Q: What surface of the target does the binder cover?

A: It covers a patch of strands and neighbouring loops on a bacterial transport-associated OB type 1 domain-containing protein. The binder is a nanobody. All structures and binding effects discussed here come from computation, not measurement.

Q: The target sequence is: MMSLELDVKIGVGTKVILGVKASSVAIAKDFSGELSYANQLELVIQNIQEGELLCSLDLKAKNFELESIITLASKNRMKLQVTDTITALIKSSDLYITAVL

The starting nanobody is: QVQLQESGGGLVQAGGSLRLSCAASGSIISRYNVGWYRQAPGKLRELVAAIATNGIEIYADSVKGRFTISRDNAKNTVYLQMNSLKAEDTAVYYCNAKLNTRRVRADYWGQGTQVTVSS

In silico complex, binder last:
């Protein structure tokens, strides 16, 4: 399991670093409509590492990086490539505080 | 459909700088995720840097801190500023524009520009 830090300011000026498991990060590409995910992040695929059944996506934002693990079948069906823009989907309940700044 | 023309390559001493330009015609460059790739003889083409439509920039580890990608929408051009050049940066540099949606997948390449870094 891998997680990346998200720098989120909350409440009375308390600054925290958030994490999420790579297996909890879903991907949408060129989707229109409504999704129940509260955290929808527009990211760019920086790297794809393929395994036999799964693949790992390294995803880039302006000031942080995120990992998503999806099936190889999904990667192929969605025709994901390095440099693609995608939406990362994360439930708020899957976020955890890794540090308080 | 977009046509891409690279320029700005040449011979430069190690430690020097070059700025590559990728001028687009036939379409608006900001509609595409644009990347710079390079290929040295006998090697696979590799991503160097890219700038997405939303402005997110990505860089290969080998160039982080030395290269900067940028977009000038008024000139319909994407740039690669290459500083602190090394012999290992010697390659043909290609501009690429990608549009990848559910209904349309387009992948356009320029002809390339040679960068040669001498010691």
């Amino acid at each position: 399991m891998m997680s990346l830090e998200l720098d989120v300011k909350i409440g009375v000026g308390t600054k925290v670093i958030l994490g999420v498991k790579a297996s909890s990060v879903a991907i949408a590409k060129d989707f229109s409509g409504e999704l129940s995910y509260a955290n929808q992040l527009e990211l760019v695929i920086q790297n794809i590492q393929e395994g036999e059944l799964l693949c790992s996506l390294d995803l880039k934002a302006k000031n942080f990086e995120l990992e998503s693990i999806i099936t190889l079948a999904s990667k192929n069906r969605m025709k994901l490539q390095v440099t693609d823009t995608i939406t990362a989907l994360i439930k708020s309940s899957d976020l955890y505080i890794t540090a308080v700044l | 459909q977009v046509q891409l023309q690279e320029s700005g390559g040449g011979l430069v001493q190690a430690g020097g700088s070059l700025r590559l330009s990728c001028a687009a015609s036939g379409s608006i460059i900001s509609r595409y995720n644009v990347g710079w790739y390079r290929q040295a003889p006998g090697k696979l083409r590799e991503l160097v840097a890219a700038i997405a439509t939303n402005g997110i920039e990505i860089y290969a580890d080998s160039v982080k801190g030395r290269f900067t990608i940028s977009r000038d929408n008024a000139k319909n051009t994407v740039y690669l500023q290459m500083n602190s050049l090394k012999a290992e940066d010697t390659a043909v540099y290609y501009c690429n524009a990608k549009l990848n949606t559910r209904r349309v997948r387009a992948d356009y390449w320029g002809q390339g520009t040679q960068v040669t870094v001498s010691s």

How do they meet?

A: Residues are numbered sequentially along each chain, with no antibody scheme. The binder's CDR2 lays I56 and I58 over the target's V44 and K60, while its N54 hydrogen bonds to E42. In CDR1, N33 bonds to the target's T83 backbone and T85, and CDR3 reaches the target's D30 and D84. Each trial edits the baseline, the best design so far.

Q: Does the R105Q edit improve predicted binding?

A: Yes, it is a predicted improvement. This CDR3 arginine only grazes the target's K79 and Q81, whereas glutamine packs against K79 and hydrogen bonds to it. The binder's N100 also gains a bond to K29 and packing on D84. A neutral amide plausibly suits the nearby lysines, at least in this design. The edit joins the baseline.

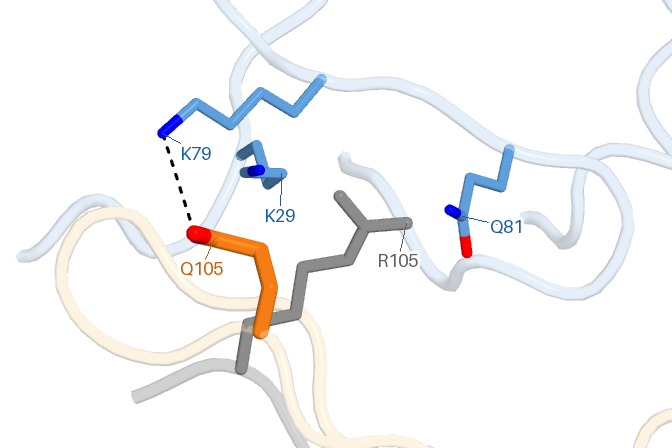
R105Q near the target's K29, K79 and Q81, with the old side chain gray, the new one orange and target residues blue. The close-ups each come from a single predicted structure, whose polar contacts are dashed; the text counts only contacts that most of the models share.

Q: Do I28S and K98N together sacrifice binding strength?

A: No, predicted strength improves. Position 28 in CDR1 has no lasting contact either way. In CDR3, K98 only brushes the target's Q81 and T83, while the shorter asparagine hydrogen bonds to T83. The binder's A52 now packs on V44, its Y59 backbone bonds to Q46, and its N33 trades the T85 bond for packing on T83, which L47 and A50 give up. K98N is the likelier cause, though it is not isolated. Both edits are kept.

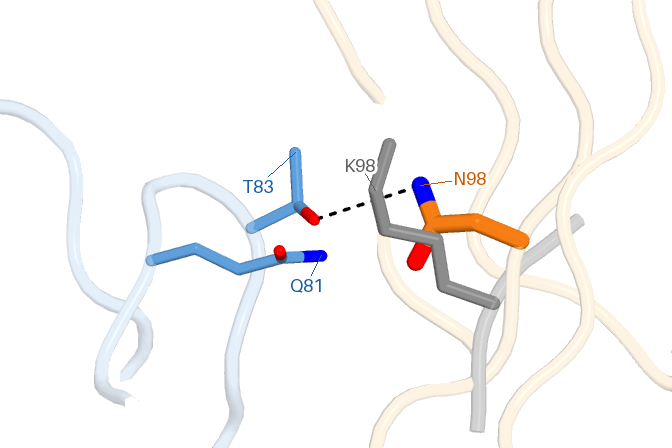
K98N with the target's Q81 and T83.

Q: Would N33L disrupt binding?

A: Yes, predicted binding is severely disrupted, and the variant cannot be placed reliably on the target. The CDR1 asparagine bonds to the backbone of the target's T83 and packs against that residue. Leucine is similar in size but has no polar group, so the missing bond is a likely cause. The baseline stands.

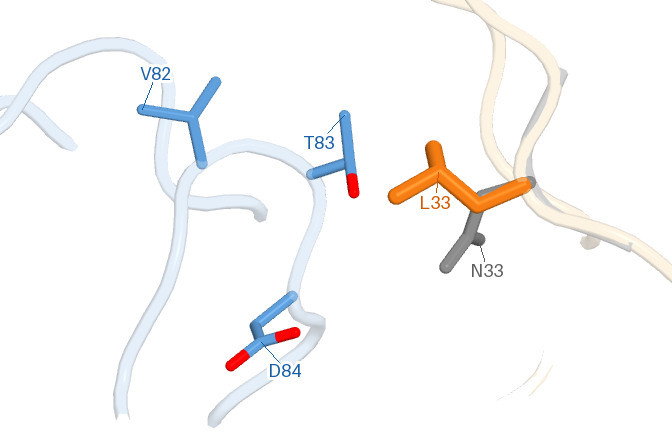
N33L laid onto the earlier design's pose, with the target's V82, T83 and D84.

Q: Does binding rise after R102L?

A: No, it stays about flat in the prediction. Leucine keeps this CDR3 position's backbone bond and packing with the target's D30, and adds packing on K29 and M78. A backbone bond needs no particular side chain, which may be why the positive charge is dispensable. The edit is not kept.

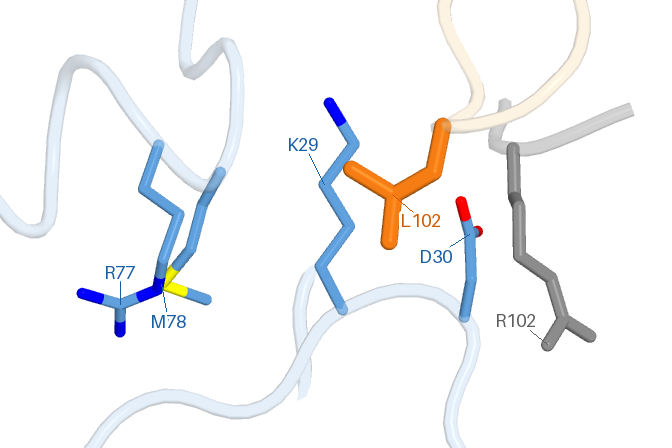
R102L with the target's K29, D30, R77 and M78.

Q: Is the effect of N100Q on affinity positive, negative or null?

A: Strongly negative, as modelled. In the baseline, this CDR3 asparagine bonds to the target's D84 and K79 backbone, packs on Q81 and D84, and reaches K29 through its own backbone. Glutamine retains only the K29 bond. The binder also loses its N98 bond to T83, its Y59 bond to Q46 and a salt bridge from framework K64 to the target's E65. An extra methylene probably carries the amide past its partners. N100 stays.

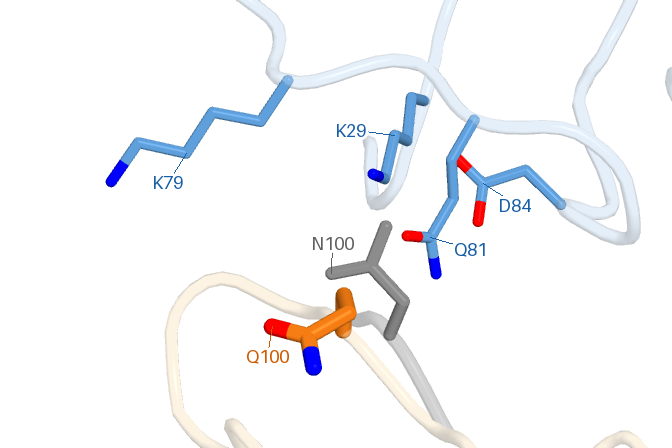
N100Q with the target's K29, K79, Q81 and D84.

Q: Is the variant with N98F, R103Y, Q105Y and D107N an improvement?

A: No, it is a predicted regression. Among these CDR3 edits, F98 packs on the target's Q81 and D84 but cannot supply the bond to T83. Y105 packs on K79, which Q105 by now only skims, while Y103 and N107 make glancing contact with D30 and Q81. The binder's bonds from N54 to E42 and Y59 to Q46 disappear, as does the K64 salt bridge. New packing seems not to repay the polar losses, though no single edit can be blamed. None is kept.

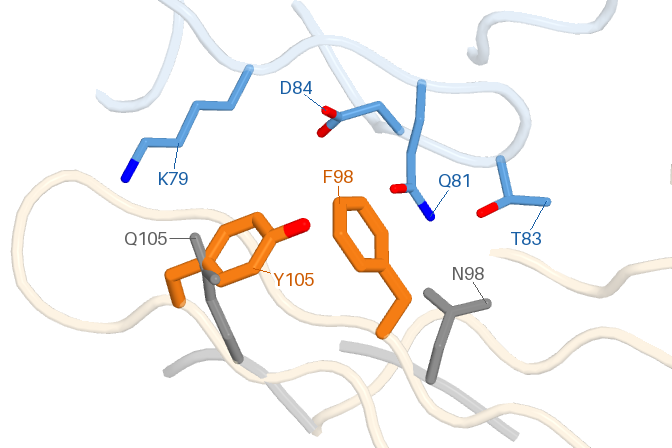
N98F and Q105Y with the target's K79, Q81, T83 and D84.

Q: Does the reversal Q105R sacrifice binding strength?

A: No, computed strength is roughly preserved. Where glutamine only skims the target's K79, arginine packs against it but brings positive charge close to both K79 and K29. Those effects may cancel. The earlier advantage of glutamine therefore seems to depend on the rest of the design. Q105 remains.

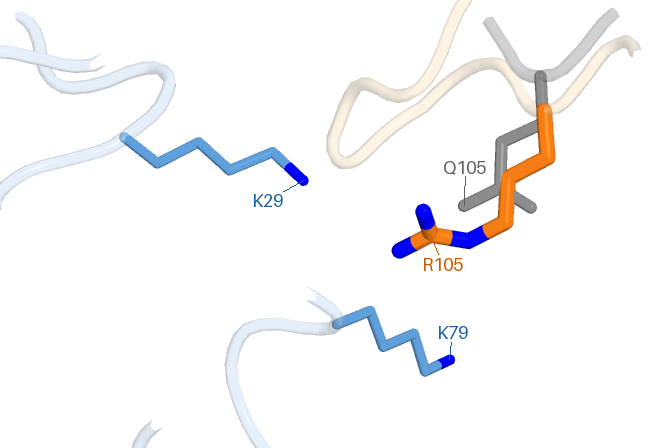
Q105R with the target's K29 and K79.

Q: Would G55D, L99I, T101H and R102K together disrupt binding?

A: No, they enhance predicted binding. Position 55 in CDR2 and position 99 in CDR3 have no persistent contact before or after, and K102 holds the target's D30 as arginine does. The visible change is at 101, where threonine hardly reaches D30 but histidine packs against it and forms a hydrogen bond. A longer donor suits a carboxylate, making T101H a plausible but unproven source of the gain. All four edits enter the baseline.

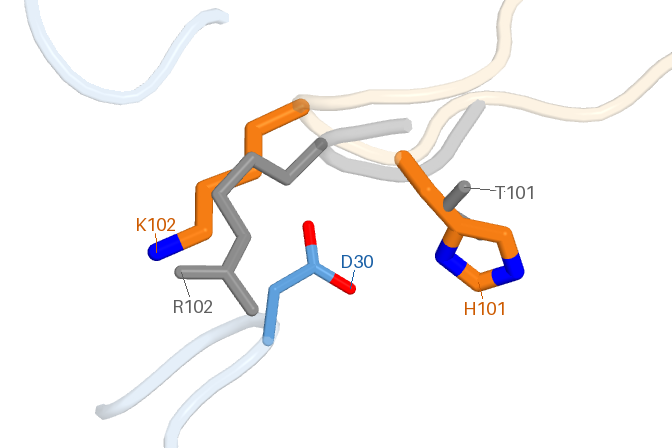
R102K and T101H with the target's D30.

Q: Does binding rise after N33D, A50S, I56V and N98E?

A: No, predicted binding falls sharply, and no dependable arrangement of the complex emerges. The binder's N33 and N98 both bond to the target's T83, and the edits replace their amides with negative charges near D84. In CDR2, valine shortens the side chain covering V44, K60 and A61, and serine replaces an alanine at the edge of T83. The acids are reasonable suspects, but the effects cannot be separated. The baseline is unchanged.

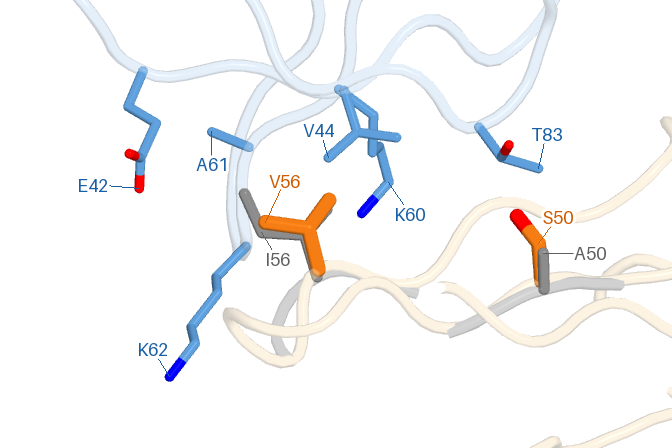
I56V and A50S laid onto the earlier design's pose, with the target's E42, V44, K60, A61, K62 and T83.

Q: Is the combined effect of N98K, I99V, H101T and V104T positive, negative or null?

A: Negative, in the prediction. K98 loses the bond to the target's T83 and only brushes the stretch from Q81 to D84. T101 packs on D30 without histidine's bond, and positions 99 and 104 stay clear of the target. The binder's A52 packing and Y59 bond vanish as the starting contacts around T83 return. The lost bonds at 98 and 101 could both contribute. These edits are dropped.

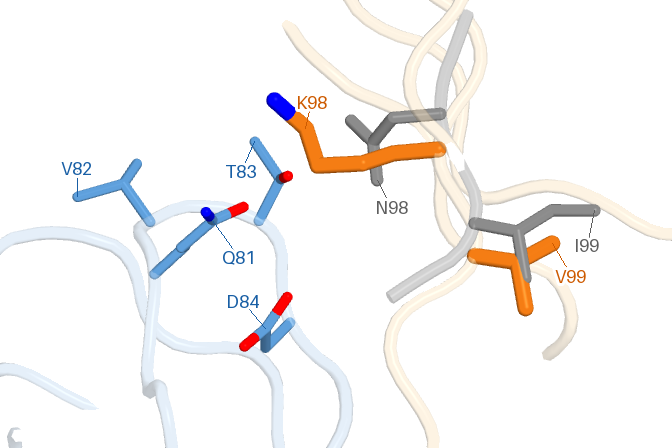
N98K and I99V with the target's Q81, V82, T83 and D84.

Q: Does I56F represent an improvement?

A: No, it is a large predicted regression. The CDR2 isoleucine packs on the target's V44, K60 and A61, while phenylalanine keeps V44 and A61 but exchanges K60 for E42. The binder's K64 ends up near the like-charged K60, and its K102 stops packing on D30. The ring may be too bulky here, shifting the whole nanobody. I56 stays.

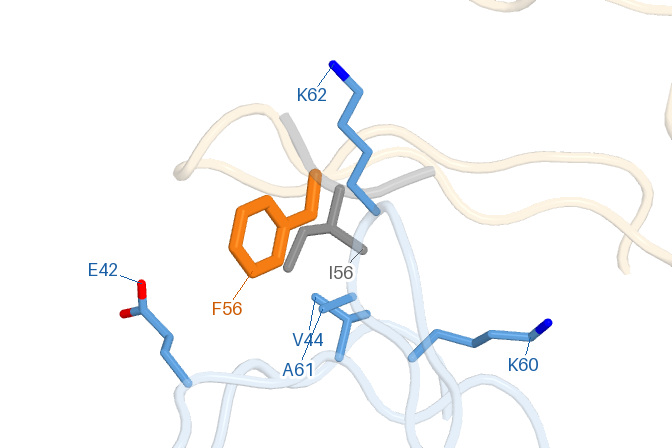
I56F with the target's E42, V44, K60, A61 and K62.

Q: Does Y59M sacrifice binding strength?

A: No, modelled strength is about the same. This CDR2 residue bonds to the target's Q46 through its backbone, which methionine does too, so the ring appears unnecessary. The binder's N54 gains a bond to T85 without clear benefit. The baseline keeps Y59.

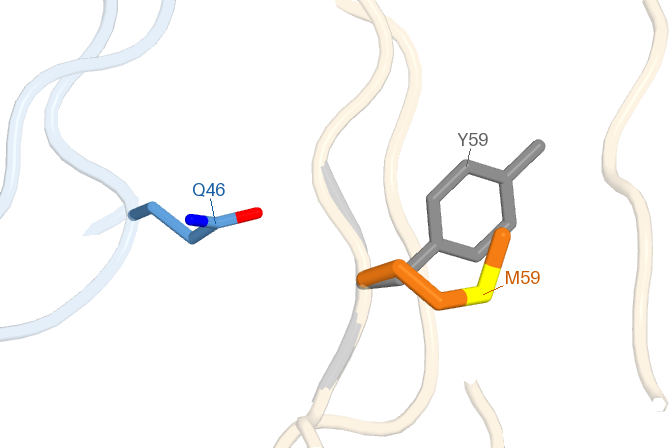
Y59M with the target's Q46.

Q: Would E57W with K102S disrupt binding?

A: Yes, predicted binding weakens. In CDR2, E57 only grazes the target's K60, while W57 bonds to it through the backbone. S102 keeps the existing contacts with D30 and adds a side-chain bond, but the binder's H101 loses its hold on that aspartate. Serine may compete with histidine for D30, although the tryptophan could also be responsible. Neither edit is kept.

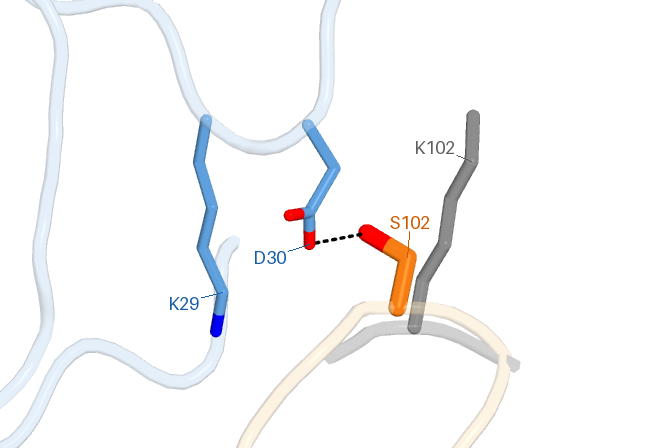
K102S with the target's K29 and D30.

Q: Does binding rise after N98R and K102R?

A: No, it falls steeply in the prediction. R98 bonds to the target's Q81, T83 and V82 backbone, while R102 keeps the backbone bond to D30 but not the packing. As with lysine at 98, the binder loses A52 packing on V44 and the Y59 bond to Q46. A long side chain there may shift CDR2 on the strands, outweighing its own new bonds. The baseline holds.

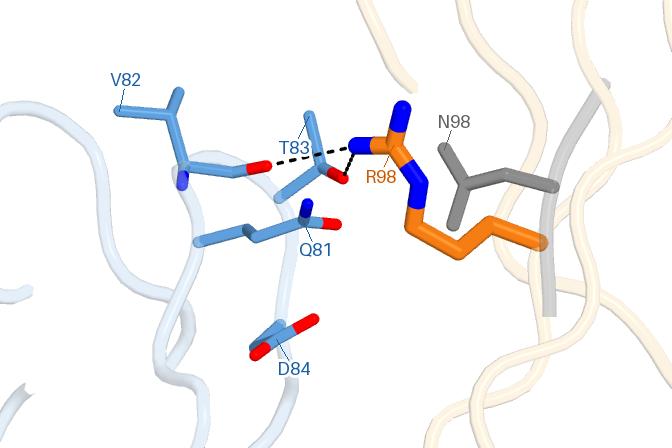
N98R with the target's Q81, V82, T83 and D84.

Q: Is the effect of K102R alone positive, negative or null?

A: Essentially null, as computed. Both residues pack on the target's D30 and bond to it through the backbone. This points to N98R as the main cause of the previous trial's loss, and suggests that R102K added little to the earlier gain. K102 remains.

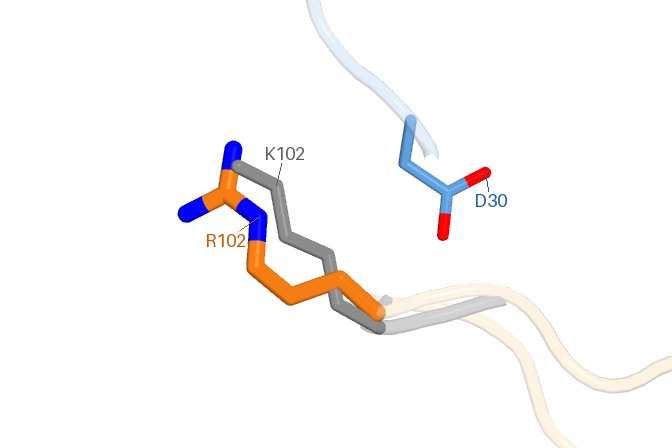
K102R with the target's D30.

Q: Is N100D with H101G an improvement?

A: No, it is a large predicted regression. D100 loses the asparagine's network and sits near the target's D84, where like charges should repel. G101 has no side chain to hold D30. The binder also loses its N54 bond to E42 and K102 packing on D30, gaining only an E57 backbone bond to K60. Either edit could be costly, and neither is kept.

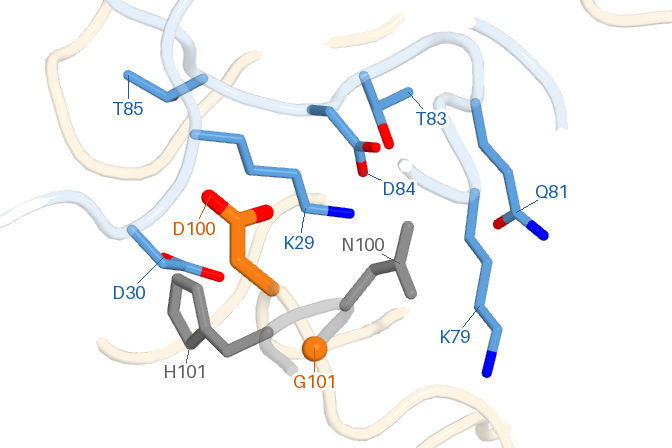
N100D and H101G with the target's K29, D30, K79, Q81, T83, D84 and T85.

Q: Which design is best overall?

A: The one carrying I28S, G55D, K98N, L99I, T101H, R102K and R105Q. It is predicted to bind far better than the start, with a confidently modelled interface.

Its sequence is: QVQLQESGGGLVQAGGSLRLSCAASGSSISRYNVGWYRQAPGKLRELVAAIATNDIEIYADSVKGRFTISRDNAKNTVYLQMNSLKAEDTAVYYCNANINHKRVQADYWGQGTQVTVSS

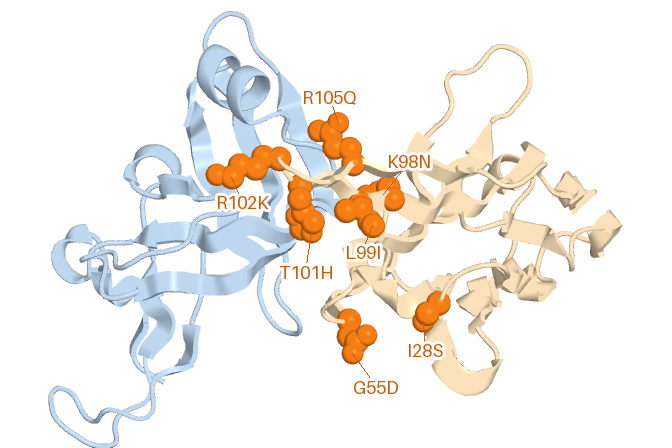
The final complex, with the target pale blue, the binder pale orange and side chains that differ from the start as orange spheres.

Q: What does this target want from a binder?

A: The predictions favor short, neutral amides around the target's T83 and D84: asparagine at binder positions 33, 98 and 100. They favor aliphatic packing over the target's V44 and K60, supplied by I56 and I58, with N54 bonding to E42 and K64 pairing with E65 alongside. The target's D30 appears best served by a donor such as histidine at 101. Positions 59 and 102 bond through their backbones and tolerate some substitution.

The predictions argue against leucine at 33, glutamine at 100 and an aromatic ring at 56. Less directly, they disfavor long or bulky residues at 98 and acids near the target's D84. Extra local contacts tend not to help when they cost the fit elsewhere.